# Nanobody design against glucosamine 6-phosphate N-acetyltransferase

Glucosamine 6-phosphate N-acetyltransferase is an enzyme of the pathway that makes UDP-N-acetylglucosamine. The site addressed here spans an acidic stretch of helix and loop, together with neighboring strands and their connecting loops.

Target sequence: MEYKVVLGDWDSLQPPARLVRDEVFIQEQKVPVEEEWDDMDKECLHAVAYDKNGETLGTARLLPDGHIGRMAVRKIGRGFGVGGAMLKLLILQAKERGHKEVVLSAQIHAEKFYTRHGFVREGEEYMDAGIPHVQMRHVFV

The binder is a 113-residue nanobody, numbered sequentially rather than by an antibody scheme.

Starting nanobody: DVQLQASGGGSVQAGGSLRLSCVASQNRFPGSPMGWYRQVPGSQRERVALIMGGLTRYAGSVEGRFTISRDNAKNSIYLQMNNLKPEDSAVYYCRAYGGFSYWGQGTQVTVSS

Predicted complex (target, then binder):
Amino acid sequence: MEYKVVLGDWDSLQPPARLVRDEVFIQEQKVPVEEEWDDMDKECLHAVAYDKNGETLGTARLLPDGHIGRMAVRKIGRGFGVGGAMLKLLILQAKERGHKEVVLSAQIHAEKFYTRHGFVREGEEYMDAGIPHVQMRHVFV
Amino acid sequence: DVQLQASGGGSVQAGGSLRLSCVASQNRFPGSPMGWYRQVPGSQRERVALIMGGLTRYAGSVEGRFTISRDNAKNSIYLQMNNLKPEDSAVYYCRAYGGFSYWGQGTQVTVSS
């Protein structure tokens, strides 16, 4: 599958990002609406992945302090490296900002994915919106 | 799920000070972004302070008077409110942005002239 990743602010990427997050977090994972949406989106750099036909495949966000969150790939986009492509671009942006690391709260089922991208588990597992999570950190060398 | 408990509200005369605390009741995402919000009846909650990593941000109406701080060992954030004004009267809430976003229970601040 051919796809591309676009970086942008919330004003430009809100519609495709909302589509993915509603489908994946709210509908599929049953995250309560009031926990999914927050006012940090306006402060973030967003990534959105599209296929060759303009179909939205995935989204992620990078906070001003180097936290990465809201990583989601729609079922139709899974298994093609879409998540990794978004993650790599956000990491590159964090490095260009002068951050020394990035950090995220990983759903346990995605821990191996983040490990392959240089993240290391830290601390204990915890529940977040009814889903097991663990903090993971990637310190730049 | 994470539970947040806000405290330290109360009544104070204009020009006075209060310190709000917000503590997690369970182990949580250390160093995650957290913030303080306030709400007067009939209005939406507005963010007054945010802490994320080493960054802090304030609403213009409270800058220079309010200070947000964090103690990760205690899983807590604080809001030091100085030179309080009657327009600062509101219910104050804390919010955490771990993986997903959470609100704490509110604490009332009342500033009388």
């Amino acid at each position: 599958m051919e796809y591309k990743v676009v970086l942008g602010d919330w004003d430009s990427l809100q519609p495709p990002a909302r589509l993915v997050r509603d489908e994946v977090f709210i509908q599929e994972q049953k995250v309560p609406v009031e926990e999914e949406w927050d006012d940090m989106d306006k402060e973030c750099l967003h990534a959105v992945a599209y296929d060759k036909n303009g179909e939205t495949l995935g989204t992620a966000r990078l906070l001003p302090d180097g936290h990465i969150g809201r990583m989601a790939v729609r079922k139709i986009g899974r298994g093609f490296g879409v998540g990794g492509a978004m993650l790599k671009l956000l990491i590159l942006q964090a490095k260009e900002r002068g951050h020394k690391e990035v950090v995220l709260s990983a759903q346990i089922h995605a821990e191996k994915f983040y490990t392959r991208h240089g993240f290391v588990r830290e601390g204990e597992e915890y529940m977040d919106a009814g889903i097991p999570h663990v903090q993971m950190r990637h310190v730049f060398v | 799920d994470v539970q947040l408990q806000a405290s330290g509200g109360g009544s104070v005369q204009a020009g006075g000070s209060l310190r709000l605390s917000c503590v997690a009741s369970q182990n949580r995402f250390p160093g995650s972004p957290m913030g303080w919000y306030r709400q007067v009846p009939g209005s939406q909650r507005e963010r007054v302070a945010l802490i994320m990593g080493g960054l802090t941000r304030y609403a213009g109406s409270v800058e220079g008077r309010f200070t947000i701080s964090r103690d990760n060992a205690k899983n807590s954030i604080y809001l030091q409110m100085n030179n309080l004004k009657p327009e600062d009267s509101a219910v104050y809430y804390c919010r955490a942005y771990g993986g997903f976003s959470y609100w704490g229970q509110g604490t009332q601040v009342t500033v009388s002239s």

At the start, the nanobody's CDR3 lies among target Phe25, Glu35, Asp38, Arg70 and Asp128. CDR2 and the nearby framework face target Asp39, Met40 and Glu43, while CDR1 reaches the strands.

None of these nanobodies has been made or assayed, so every structure and binding effect is a prediction. Each candidate is built from, and compared with, the current lead, which is initially the starting nanobody.

## 1. Positions 97, 99 and 100

Three CDR3 edits come together: phenylalanine in place of Tyr97, alanine in place of Gly99 and histidine in place of Phe100. Computed binding goes up, and all three are carried forward.

Phe97 still rests on target Asp38 and Met40 but has no hydroxyl to bond with Asp39. Ala99 adds packing on target Asp128 and His133, plus a backbone hydrogen bond to Asp128. His100 keeps much of the old ring's contact, including target Phe25 and Val31. The methyl group of Ala99 may fill a small gap, though no edit can be credited separately.

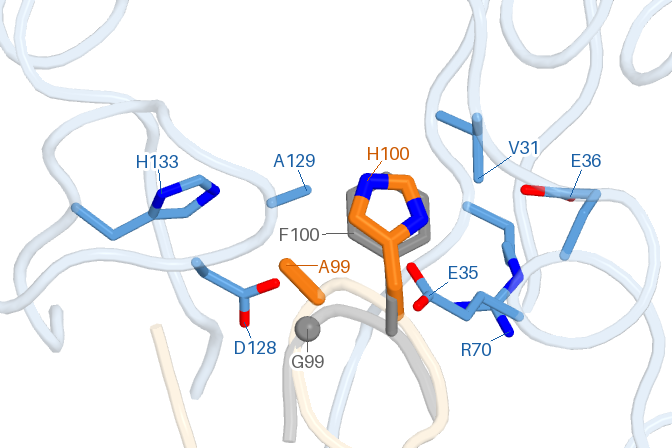
Histidine in place of Phe100 and alanine in place of Gly99, with old side chains in gray, new ones in orange, and target residues including Val31, Arg70, Asp128 and His133 in blue. Only one of the repeated predictions is pictured each time, with dashes for its possible hydrogen bonds; the text goes by what most predictions agree on, which may be fewer bonds.

## 2. Positions 32 and 99

With tyrosine in place of Ser32 and aspartate in place of Ala99, computed binding stays about level. Neither edit is kept.

Ser32 only grazes target His67, whereas Tyr32 hydrogen-bonds to target Ser105 and Tyr126. Asp99 gains a hydrogen bond to target His133 but stops packing on Asp128. The cost of placing a carboxylate beside another acid may offset the new bonds.

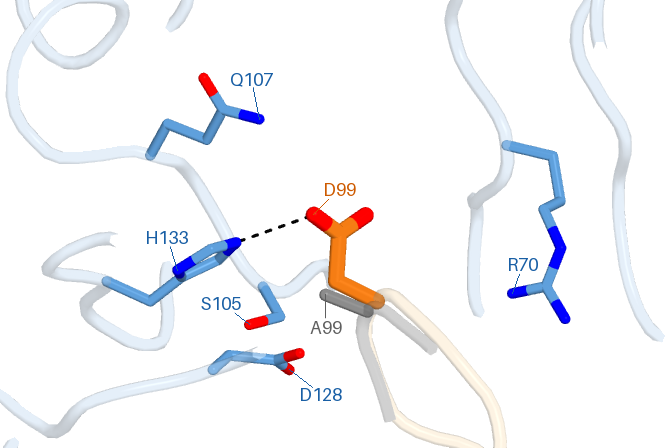
Aspartate in place of Ala99, near target Arg70, Asp128 and His133.

## 3. Positions 28 and 50

Lysine in place of Arg28, together with proline in place of Leu50, is expected to reduce affinity sharply. The current lead stands.

Lys28 lies against target Tyr126 and lacks the arginine's salt bridge to Asp128. Pro50 leaves target Met40, which binder Ile51 now touches. Binder Arg47 also loses target Glu43, and binder Met52 loses target Pro64 and Asp65. These wider losses suggest that proline distorts the start of CDR2, although the lysine may contribute.

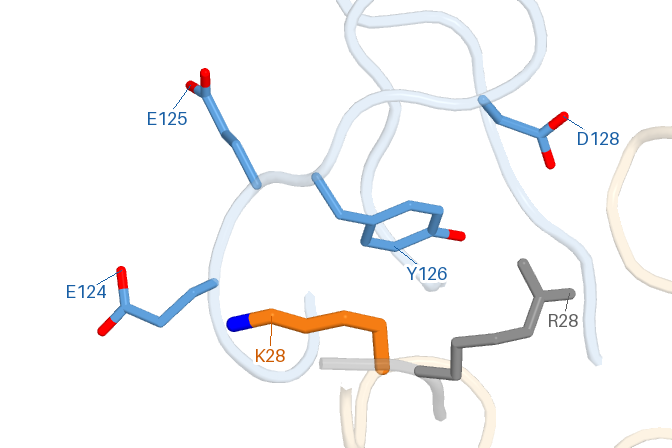
Lysine in place of Arg28, near target Tyr126 and Asp128.

## 4. Positions 29 and 101

This candidate has serine in place of Phe29 and isoleucine in place of Ser101. Computed binding goes down steeply, and both edits are dropped.

No reliable complex is predicted. In the current lead, Phe29 only brushes the target, while Ser101 hydrogen-bonds to target Asp38, Arg70 and the backbone of Glu35. A branched hydrocarbon seems a poor fit for that polar spot, but the edits are not separated.

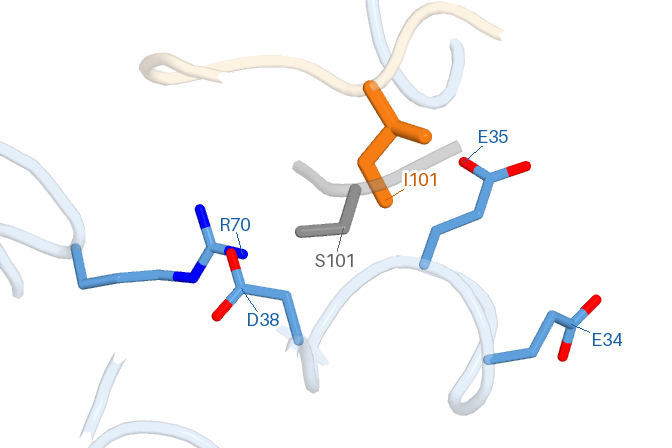
Isoleucine in place of Ser101, among target Glu35, Asp38 and Arg70.

## 5. Position 95

Isoleucine in place of Arg95 is expected to reduce affinity greatly and is not adopted.

The arginine, at the base of CDR3, hydrogen-bonds to the backbone of target Glu34 and Trp37 and packs on Asp38. Isoleucine makes no lasting contact. This acidic stretch appears to suit arginine's long reach and its several hydrogen-bond donors.

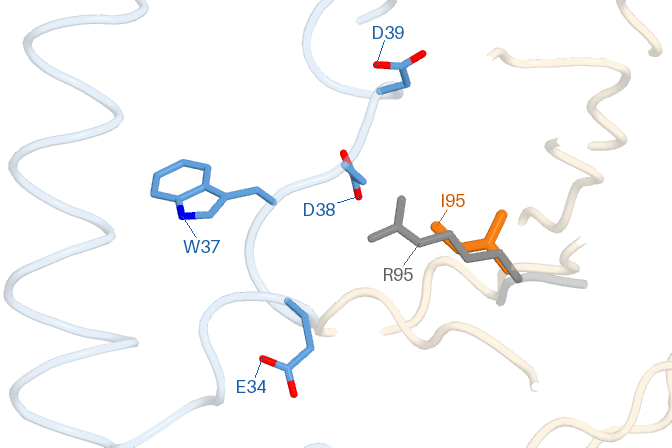
Isoleucine in place of Arg95, facing target Glu34, Trp37 and Asp38.

## 6. Position 100

The only edit is asparagine in place of His100. Computed binding goes far down, so histidine stays.

The histidine ring packs on target Phe25, Val31, Glu35 and Ala129, while the asparagine candidate has no dependable pose. A small polar amide probably cannot fill this partly hydrophobic pocket as a ring does.

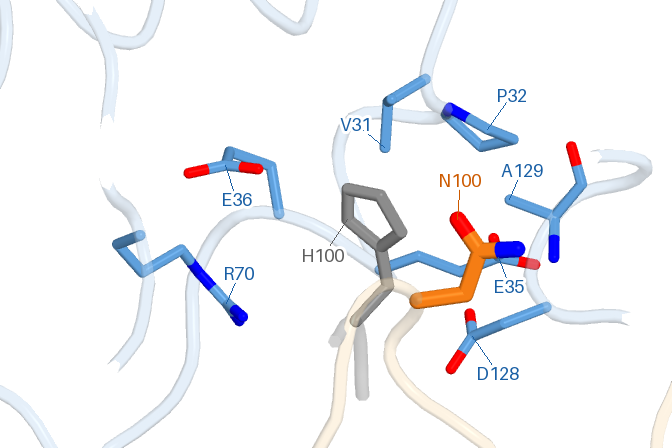
Asparagine in place of His100, overlaid on the current lead's pose near target Val31, Glu35 and Ala129.

## 7. Positions 27 and 101

Serine in place of Asn27 and arginine in place of Ser101 are expected to reduce affinity by a wide margin. Both are set aside.

Position 27 has no stable contact either way. Arg101 forms salt bridges with target Glu36 and Asp128, but it sits close to the like charge of Arg70 and lacks the serine's hydrogen bonds. Binder Arg95 also loses its bond to target Trp37. The new salt bridges apparently cannot repay that disruption.

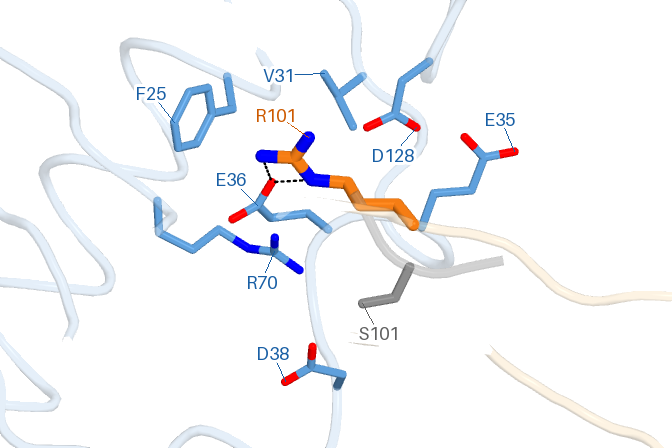
Arginine in place of Ser101, among target Glu36, Asp38, Arg70 and Asp128.

## 8. Position 52

With lysine in place of Met52, computed binding goes down heavily. The methionine is retained.

Met52, in CDR2, packs on target Pro64 and Asp65, and the lysine candidate cannot be placed with confidence. Despite the acids nearby, this spot seems to prefer an uncharged packing group, perhaps because a lysine would have to shed water to fit.

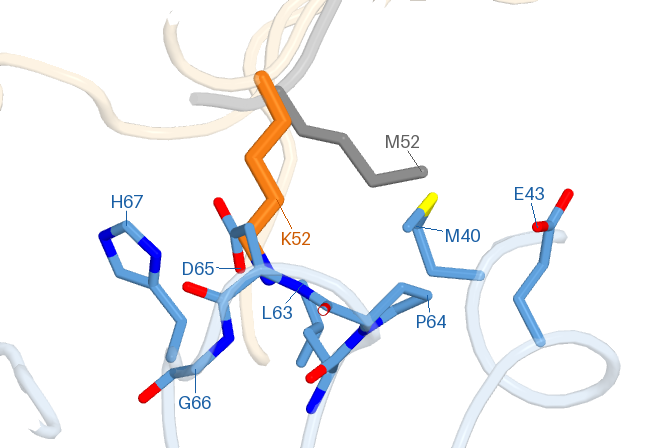
Lysine in place of Met52, overlaid on the current lead's pose near target Met40, Pro64 and Asp65.

## 9. Positions 27 and 29

CDR1 receives lysine in place of Asn27 and asparagine in place of Phe29. The pair is expected to reduce affinity and is not kept.

Position 27 remains out of steady contact. Phe29 skims target Tyr126 and Gln135, and Asn29 skims only Gln135. Farther away, binder His100 trades packing on target Phe25 for a hydrogen bond to Asp128. These small shifts do not clearly explain the decline.

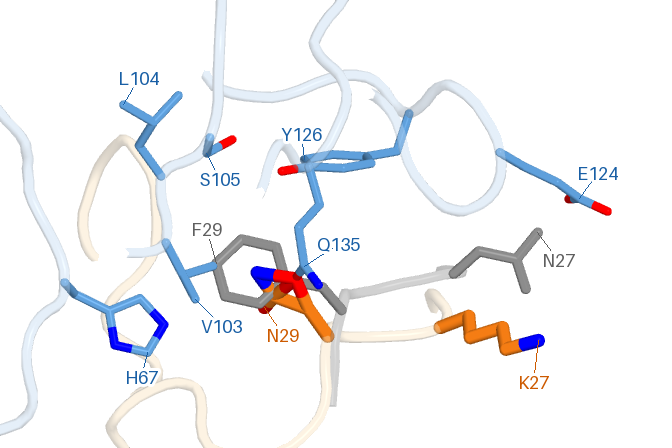
Asparagine in place of Phe29 and lysine in place of Asn27, near target Tyr126 and Gln135.

## 10. Positions 32 and 50

Proline in place of Ser32 and isoleucine in place of Leu50 are expected to enhance affinity. This candidate becomes the current lead.

Pro32 touches target His67 as lightly as serine does, and Ile50 gives up the leucine's contact with target Met40. Binder Pro33 gains packing on target Asp65. The contacts explain little, but two consecutive prolines may hold CDR1 in a useful shape.

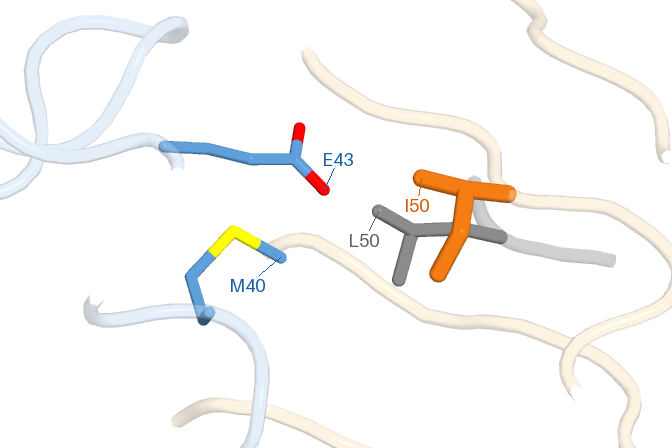
Isoleucine in place of Leu50, near target Met40 and Glu43.

## 11. Positions 95, 101 and 102

The edits are lysine in place of Arg95, alanine in place of Ser101 and serine in place of Tyr102. Computed binding goes down markedly, and none is carried forward.

Lys95 keeps the charge but not the arginine's contacts with target Trp37, Asp38 and Asp39. Ala101 loses the serine's hydrogen bonds, and Ser102 loses the tyrosine's bonds to target Asp128 and Ala129. Much of CDR3's polar network disappears at once, so the loss cannot be assigned to one edit.

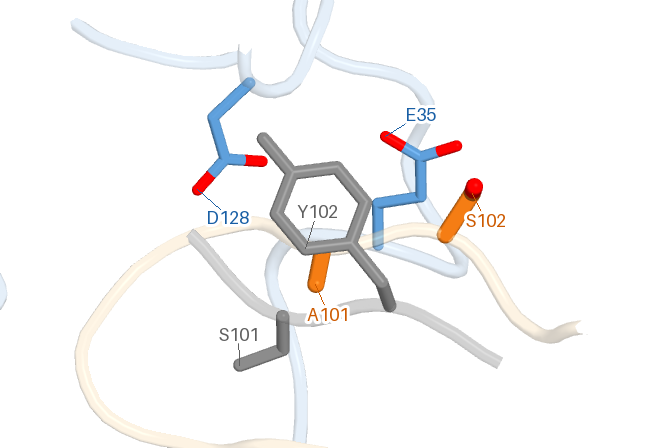
Alanine in place of Ser101 and serine in place of Tyr102 near target Glu35 and Asp128, with the old binder overlaid on the new pose.

## 12. Position 32

Leucine in place of Pro32 is expected to reduce affinity, so the proline remains.

Both residues make only glancing contact with target His67, but with leucine, binder Pro33 no longer packs on target Asp65. This fits the idea that proline acts through loop shape more than through direct contact.

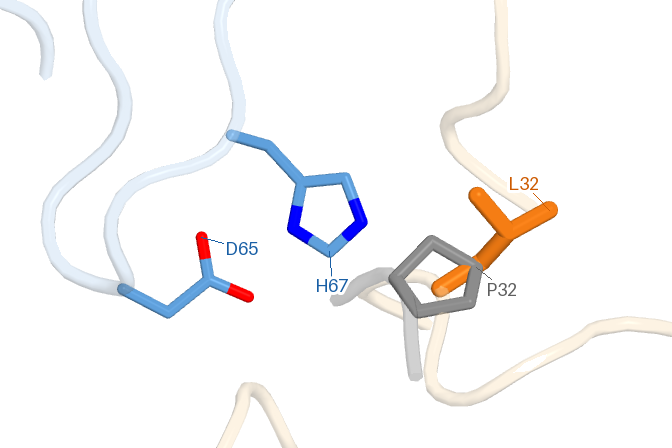
Leucine in place of Pro32, near target Asp65 and His67.

## 13. Positions 57 and 100

Here the nanobody has lysine in place of Arg57 and phenylalanine in place of His100. Computed binding goes down substantially, leaving the current lead unchanged.

Lys57 preserves the salt bridge to target Glu43. Phe100 gives up a hydrogen bond to target Glu36 but adds packing on Phe25, Asp128 and His133. Binder Pro33 loses target Asp65. These contacts do not account for so large a drop.

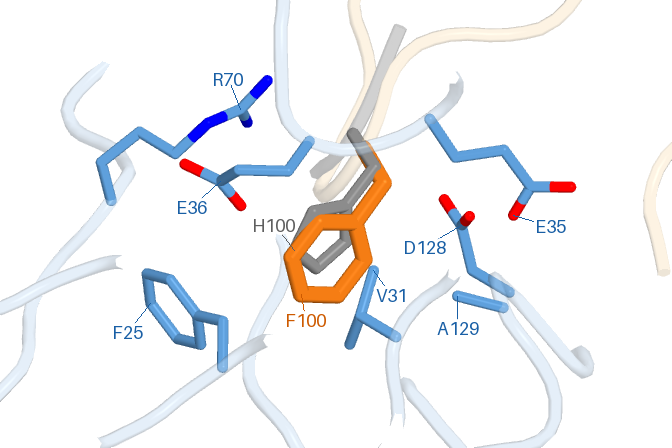
Phenylalanine in place of His100, among target Phe25, Val31, Glu36 and Asp128.

## 14. Position 102

With arginine in place of Tyr102, computed binding goes up. The edit joins the current lead.

Tyrosine packs on target Glu35 and hydrogen-bonds to Asp128 and the backbone of Ala129. Arginine exchanges these contacts for a salt bridge with Glu35, and binder Asp1 no longer sits close to that same acid. A better charge match is the likely benefit. Binder Arg28 also gains a hydrogen bond to target Tyr126.

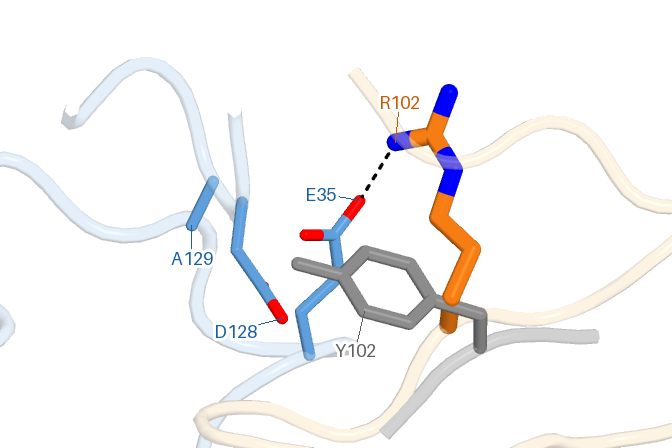
Arginine in place of Tyr102, near target Glu35, Asp128 and Ala129.

## 15. Positions 55 and 100

Alanine in place of Leu55, paired with phenylalanine in place of His100, is expected to enhance affinity. Both edits are carried forward.

Neither residue at position 55 holds a contact with the target. Phe100 loses the hydrogen bond to target Glu36 but extends the ring's packing to Asp128 and His133, and binder Met52 gains target Met40. Fuller packing may help, although Ala55 could share the credit. The contrast with candidate 13 casts suspicion on Lys57, with the caveat that positions 55 and 102 also differ.

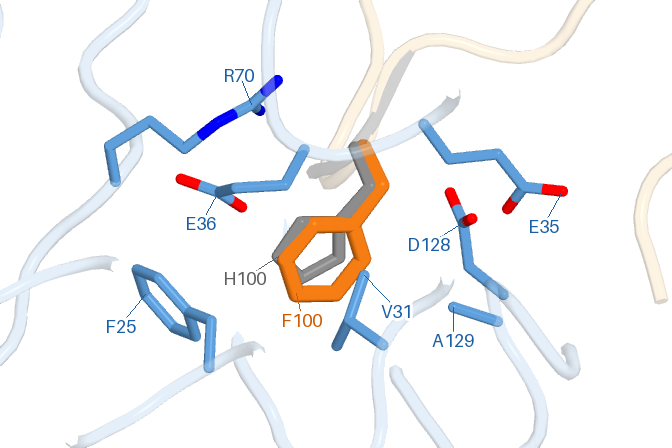
Phenylalanine in place of His100, with target Phe25, Val31, Glu35 and Ala129 around it.

## 16. Position 101

Glycine in place of Ser101 sends computed binding far down. Serine is kept.

The hydrogen bonds to target Glu35, Asp38 and Arg70 all vanish, and binder Ala99 loses its packing on target His133. This single edit isolates the serine's importance. Its small hydroxyl seems suited to linking an acid and a base, which none of the replacements tried can do in the same way.

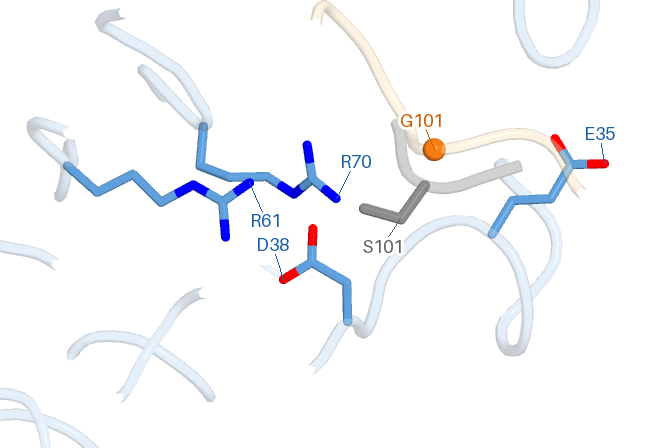
Glycine in place of Ser101, near target Glu35, Asp38 and Arg70.

## 17. Positions 29, 97 and 102

This candidate combines glycine in place of Phe29, tyrosine in place of Phe97 and glutamine in place of Arg102. It is expected to reduce affinity and is not adopted.

Gly29 lacks the backbone hydrogen bonds that Phe29 now makes to target Gln135 and Arg137, and binder Pro30 leaves target Val103. Tyr97 restores a hydrogen bond to target Asp39. Gln102 bonds to target Asp128 but cannot form the Glu35 salt bridge. The losses probably outweigh the gains.

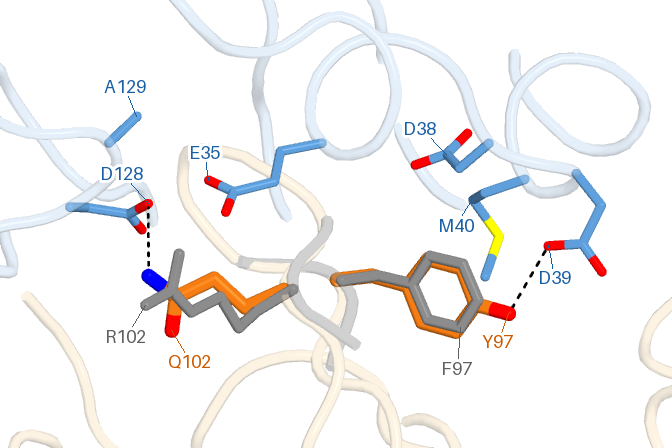
Tyrosine in place of Phe97 and glutamine in place of Arg102, near target Glu35, Asp39, Met40 and Asp128.

## 18. Positions 33 and 100

With glycine in place of Pro33 and asparagine in place of Phe100, computed binding goes down drastically. Neither edit is retained.

The candidate has no trustworthy pose. It removes both the proline that packs on target Leu63 and Asp65 and the ring that packs on target Phe25 and Val31. Asparagine at position 100 is already damaging alone in candidate 6, so the glycine's share is unknown.

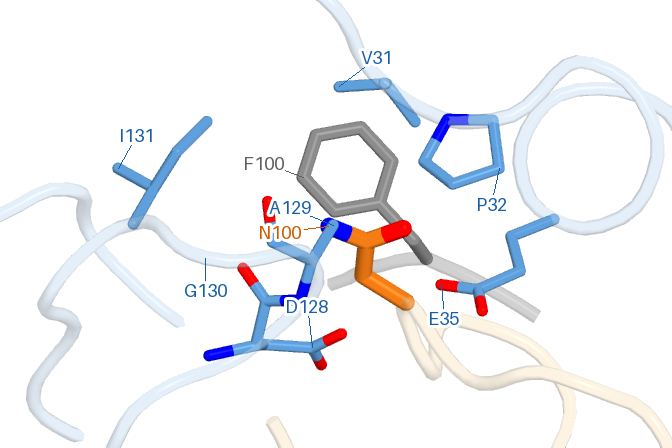
Asparagine in place of Phe100, overlaid on the current lead's pose near target Val31, Glu35 and Ala129.

## The final design

Candidate 15 is the best overall, with a confidently modelled interface and computed binding far above that of the starting nanobody. It differs from the start by Pro32, Ile50, Ala55, Phe97, Ala99 and Arg102, while position 100 has returned to phenylalanine.

Final nanobody: DVQLQASGGGSVQAGGSLRLSCVASQNRFPGPPMGWYRQVPGSQRERVAIIMGGATRYAGSVEGRFTISRDNAKNSIYLQMNNLKPEDSAVYYCRAFGAFSRWGQGTQVTVSS

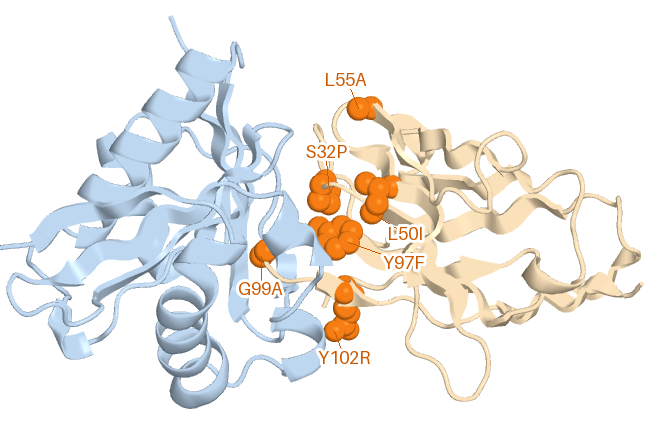
The whole final complex, with the target in pale blue, the nanobody in pale orange and side chains that differ from the start as orange spheres.

## What the predictions favor

CDR3 carries the core of the modelled interface. The predictions favor an aromatic ring at binder position 100 against target Phe25 and Val31, and serine at 101 between target Asp38 and Arg70. They favor arginine at 95, bonding to the target backbone, and at 102, pairing with target Glu35. Phe97 and Ala99 supply packing, though their separate value is untested.

Around that core, the predictions favor uncharged Met52 against target Pro64 and Asp65, and proline at binder position 32, probably for loop shape. Binder Arg47 and Arg57 pair with the acidic patch at target Asp39 and Glu43. Every candidate that replaces binder Phe29 has lower computed binding, although each carries other edits too.

The edits to avoid are those that remove the ring at 100, the hydroxyl at 101 or the arginine at 95, and probably proline at 50. Positive charge needs careful placement even on this acidic surface: it is expected to enhance affinity at binder position 102, but accompanies large predicted losses at 52 and 101.